# Fitting a nanobody to a sheet and loop of THEM4

This site on the acyl-coenzyme A thioesterase THEM4, from an unclassified Desulfotomaculum, poses a mixed chemical problem. Its strands interleave nonpolar and charged side chains, while an adjoining loop is strongly polar. A binder must cover the nonpolar surface while compensating any polar groups it strips of water.

The target sequence was: MEDRRNNLCIACSSSNPNGFHVEFKLQDNVCRAYFTAGENHQGRNGLMHGGLISTLLDEAMGQLLWSQNKIAVTAEMKISFSLPVSIGEKLLIEARETDSSRRLCKLSAAITLPDEKQAVTAEGKFLPAKLQ

The starting nanobody was: QVQLVESGGGLVQAEGSLRLSCLVSGDMLGKSSNGWYRQAPGKQREFVARIRSFDVIDYADSVRGRFTISKDNSKKTLYLQMGSLQPEDTAVYYCRLASTEDYWGQGTQVTVSS

Residues are numbered sequentially along each chain, not by an antibody scheme. All structures and binding outcomes came from a model's prediction of each variant's interface, and none was measured. Each candidate was made from, and compared with, the best design so far, called the parent.

1. F54Y, in CDR2, gave a predicted loss. The parent's Phe54 lay against target Val30, Glu94, Arg96, Ser108, Ala109 and Ala110, and its backbone hydrogen-bonded to that arginine. The tyrosine variant could not be placed reliably. Perhaps this patch had no room or partner for an added hydroxyl. Phenylalanine stayed.

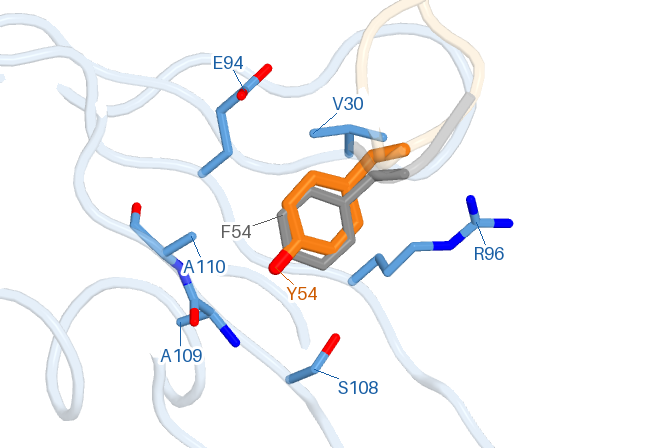
F54Y is shown with the old side chain gray, the new one orange and target residues, including Val30, Glu94 and Ala110, blue. The close-ups each come from a single predicted structure, whose polar contacts are dashed; the text follows the consensus of the predictions, so the two can differ.

2. S32G, in CDR1, left predicted binding about the same. Binder Ser32 had no steady target contact, and glycine only grazed target Gln118, suggesting that the serine side chain contributed little. The change was not kept.

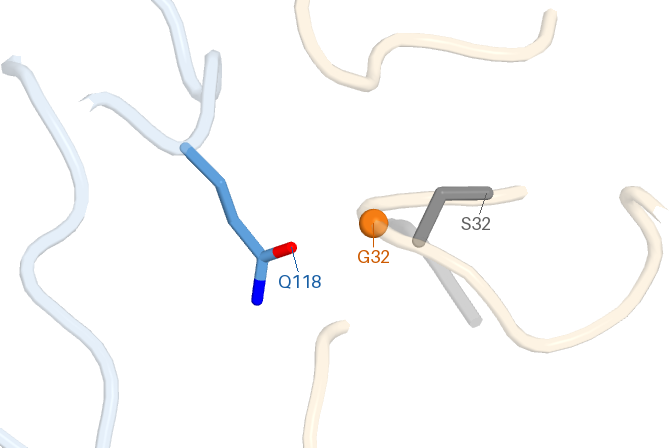
S32G is shown with target Gln118.

3. S99N, in CDR3, was neutral in the prediction and was set aside. Both residues hydrogen-bonded to target Gln118 backbone to backbone, an interaction that needs no particular side chain. A salt bridge between binder Asp55 and target Arg96 disappeared without evident cost.

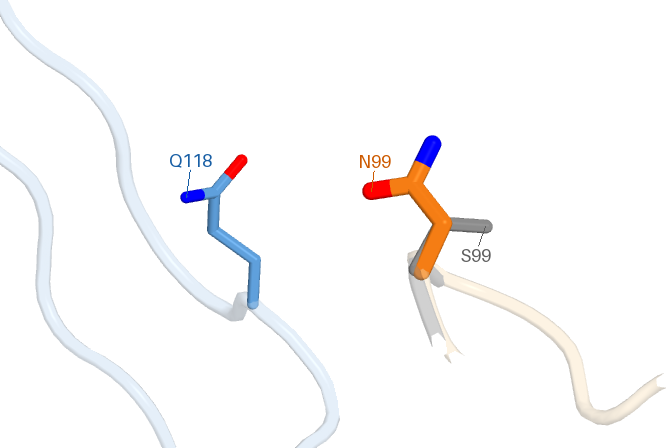
S99N is shown with target Gln118.

4. R96P, in CDR3, made a poorer predicted binder and was dropped. The binder's Arg96 had rested against target Glu116, formed a salt bridge with it and hydrogen-bonded to the backbone of target Asp115. The variant had no dependable modelled arrangement, plausibly because proline offers neither a positive charge nor a hydrogen-bond donor.

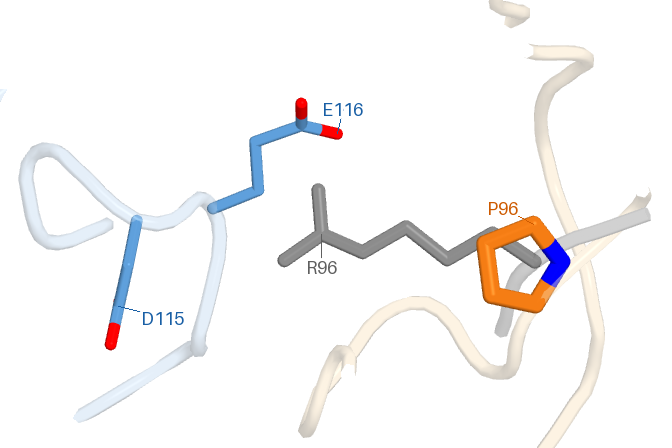
R96P is overlaid on the parent's pose, with target Asp115 and Glu116.

5. S33V/S99R brought a predicted loss, so the parent stood. Binder Ser33, in CDR1, had hydrogen-bonded to target Glu116, and binder Ser99 to the backbone of target Gln118. Valine removed a hydroxyl while arginine added bulk and charge. With two changes and an uncertain complex, neither could be singled out.

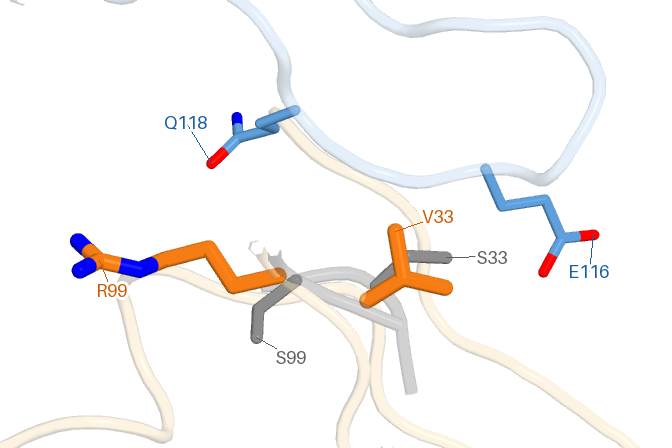
S33V/S99R is shown with target Glu116 and Gln118.

6. R96Y was a poorer predicted binder and was discarded. The model found no convincing placement for it. Since two very different replacements had now fared worse, the likely common cause was removal of the arginine's bonds to target Asp115 and Glu116.

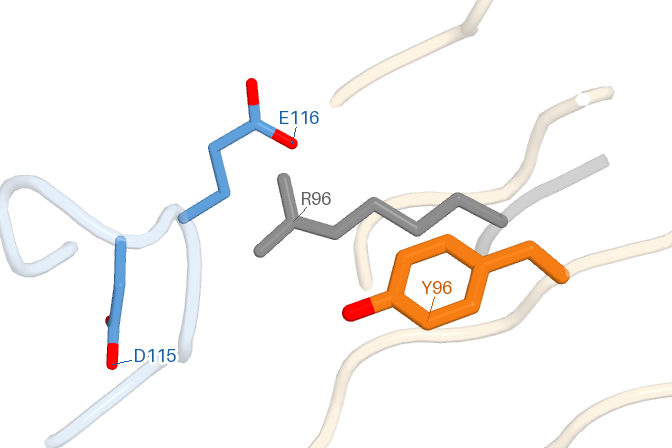
R96Y is shown with target Asp115 and Glu116.

7. V56K, in CDR2, produced a large predicted gain and became the parent. Valine had touched target Val30, whereas lysine lay against target Arg32. Binder Phe54 gained a backbone hydrogen bond to that arginine and contact with target Ala95. Meanwhile, binder Arg52 lost both its close approach to the like-charged target Arg32 and its salt bridge with target Glu94. Lysine and arginine are both positive, so the benefit probably came from a resettling of CDR2 rather than attraction between them.

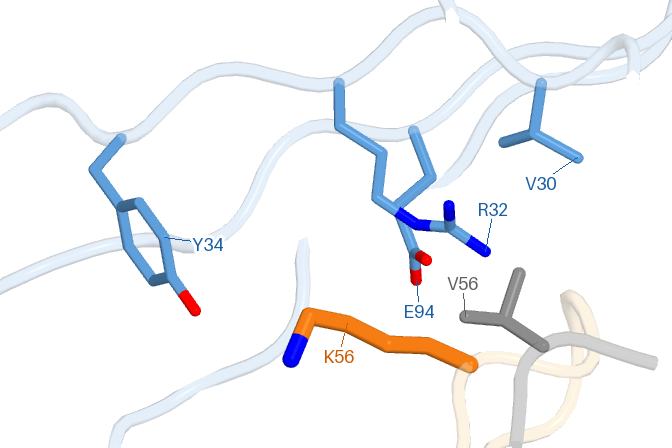
V56K is shown with target Val30, Arg32, Tyr34 and Glu94.

8. S33Y/F54Y caused a large predicted loss and was not retained. No trustworthy complex emerged. The pair altered both a hydrogen-bond partner of target Glu116 and the ring covering the target's strands. F54Y alone had been unfavorable in the earlier parent. A bulky residue at binder position 33 may have added crowding, but its share was not isolated.

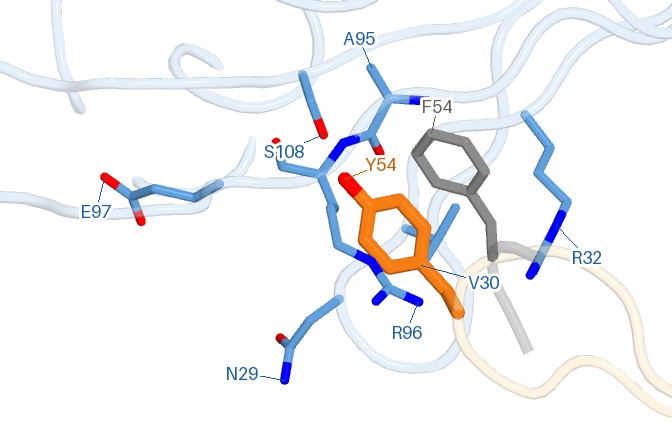
F54Y is overlaid on the parent's pose, with target residues including Val30, Arg32, Ala95 and Arg96.

9. S53E, in CDR2, led to a predicted loss and was left behind. Glutamate preserved serine's hydrogen bond to target Gln118 and added one from its backbone to target Arg96, so the contacts did not explain the result. One possibility was the cost of partly burying a charge.

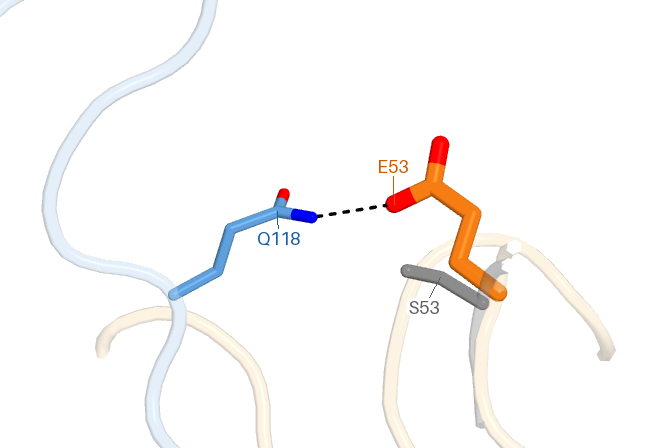
S53E is shown with target Gln118.

10. S53I made a better predicted binder and was carried forward. Isoleucine exchanged the hydrogen bond to target Gln118 for packing against that residue. Taken with the glutamate result, this suggested that nonpolar contact suited the position better than polar bonding. Even glutamine offers methylene groups to pack against.

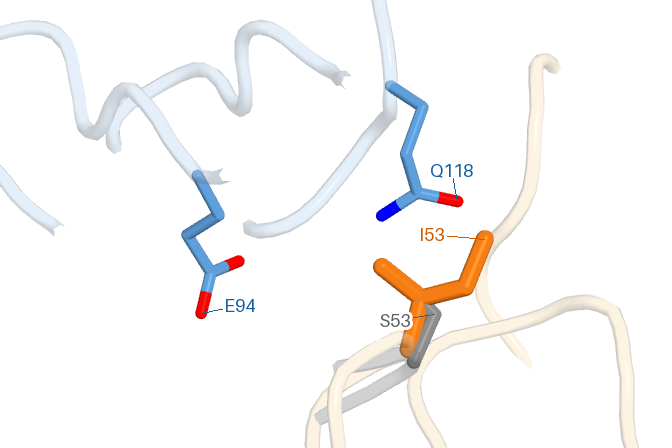
S53I is shown with target Glu94 and Gln118.

11. R50L/R52H, both in CDR2, resulted in a predicted loss and was rejected. Binder Leu50 still touched target Glu116 but lacked arginine's salt bridge. Binder His52 kept contact with target Leu92 and added a hydrogen bond to Glu116, while binder Ser33 and Tyr37 lost theirs. The thinner network around that glutamate probably mattered, although neither change was tested alone.

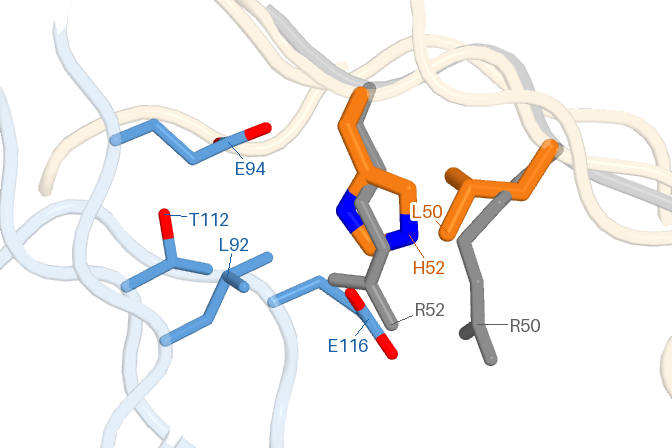
R50L/R52H is shown with target Leu92, Glu94, Thr112 and Glu116.

12. S99N, now alongside binder Ile53 and Lys56, made no appreciable predicted difference. The main-chain hydrogen bond to target Gln118 persisted, and the parent kept its serine.

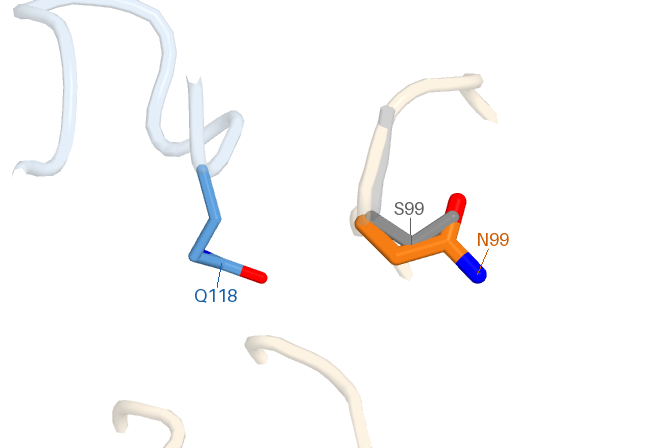
S99N is shown with target Gln118.

13. S33T/R52Y yielded a predicted gain and became the parent. Where binder Ser33 had hydrogen-bonded to target Glu116, threonine packed against it, bonded to its backbone and also bonded to target Gln118. Binder Tyr52 retained the contact with target Leu92 and extended to target Thr112. Threonine adds a methyl group while keeping a hydroxyl, and tyrosine offers a broad ring, so either or both may have improved the fit.

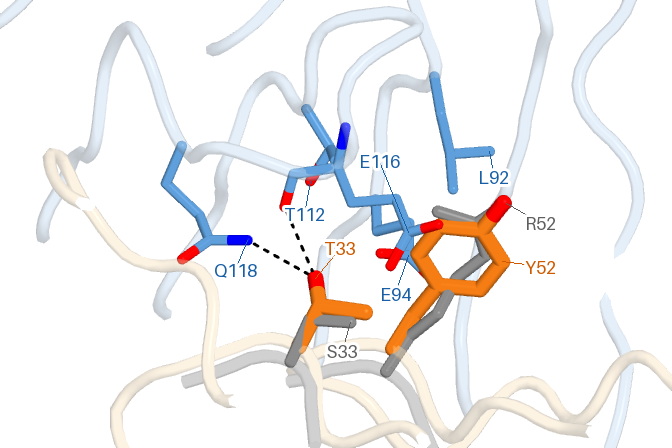
S33T/R52Y is shown with target Leu92, Glu94, Thr112, Glu116 and Gln118.

14. With S99N on this parent, predicted binding was again essentially unchanged, and the change was not adopted. The same backbone bond to target Gln118 formed, suggesting that serine and asparagine were interchangeable here.

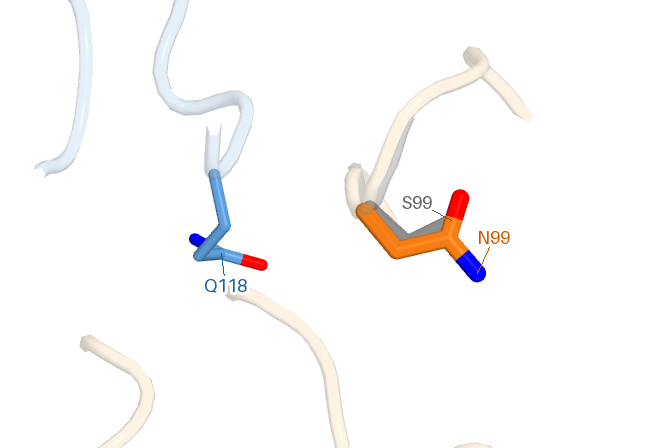
S99N is shown with target Gln118.

15. K31Y/D102Q was a poorer predicted binder and was not kept. Binder position 31, in CDR1, only brushed target Gln118 as either residue. In CDR3, the parent's Asp102 formed a salt bridge with target Lys117, which neutral glutamine reduced to simple contact. Losing that charge pair was the likelier cause, though the changes were not separated.

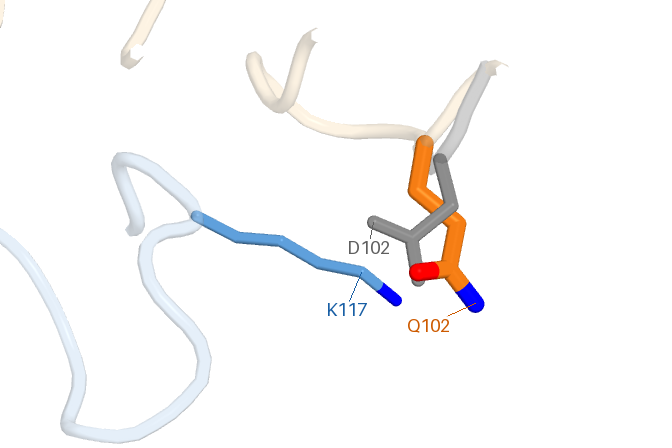
D102Q is shown with target Lys117.

The best design was candidate 13, carrying S33T/R52Y/S53I/V56K. It was a far better predicted binder than the starting nanobody, and its interface was modelled with confidence.

Its sequence was: QVQLVESGGGLVQAEGSLRLSCLVSGDMLGKSTNGWYRQAPGKQREFVARIYIFDKIDYADSVRGRFTISKDNSKKTLYLQMGSLQPEDTAVYYCRLASTEDYWGQGTQVTVSS

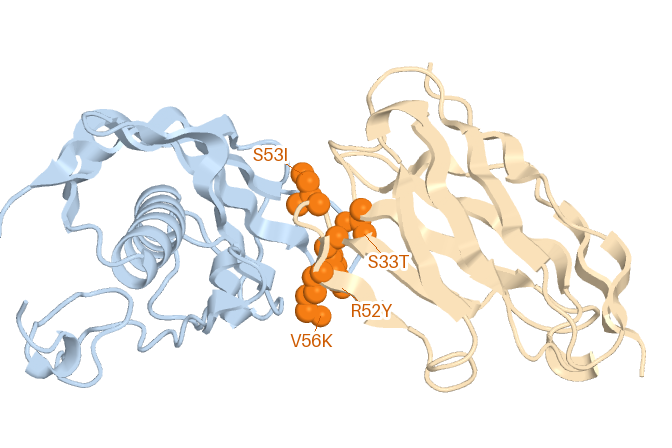
The final complex is shown with the target pale blue, the binder pale orange and the side chains that differ from the start as orange spheres.

Over the target's strands, the predictions favored close packing by CDR2: phenylalanine at 54 on the patch around target Val30 and Ala110, and lysine at 56 against target Arg32. Tyrosine at 52, covering target Leu92 and Thr112, was favored together with threonine at 33. Binder Asp55 paired with target Arg96, although that bridge appeared dispensable in one candidate.

At the target's loop, the predictions favored complementary charges and hydrogen bonds. Target Glu116 was held by binder Arg50 and Arg96, framework Tyr37 and the small, hydroxyl-bearing Thr33. Target Lys117 paired with binder Asp102, while target Gln118 met nonpolar Ile53 and the backbone at binder position 99. The changes to avoid in the binder, according to the model, were tyrosine at 54, glutamate at 53 and replacement of Arg96. Paired changes also argued, less directly, against valine or tyrosine at 33 and against removing the charge at 50 or 102.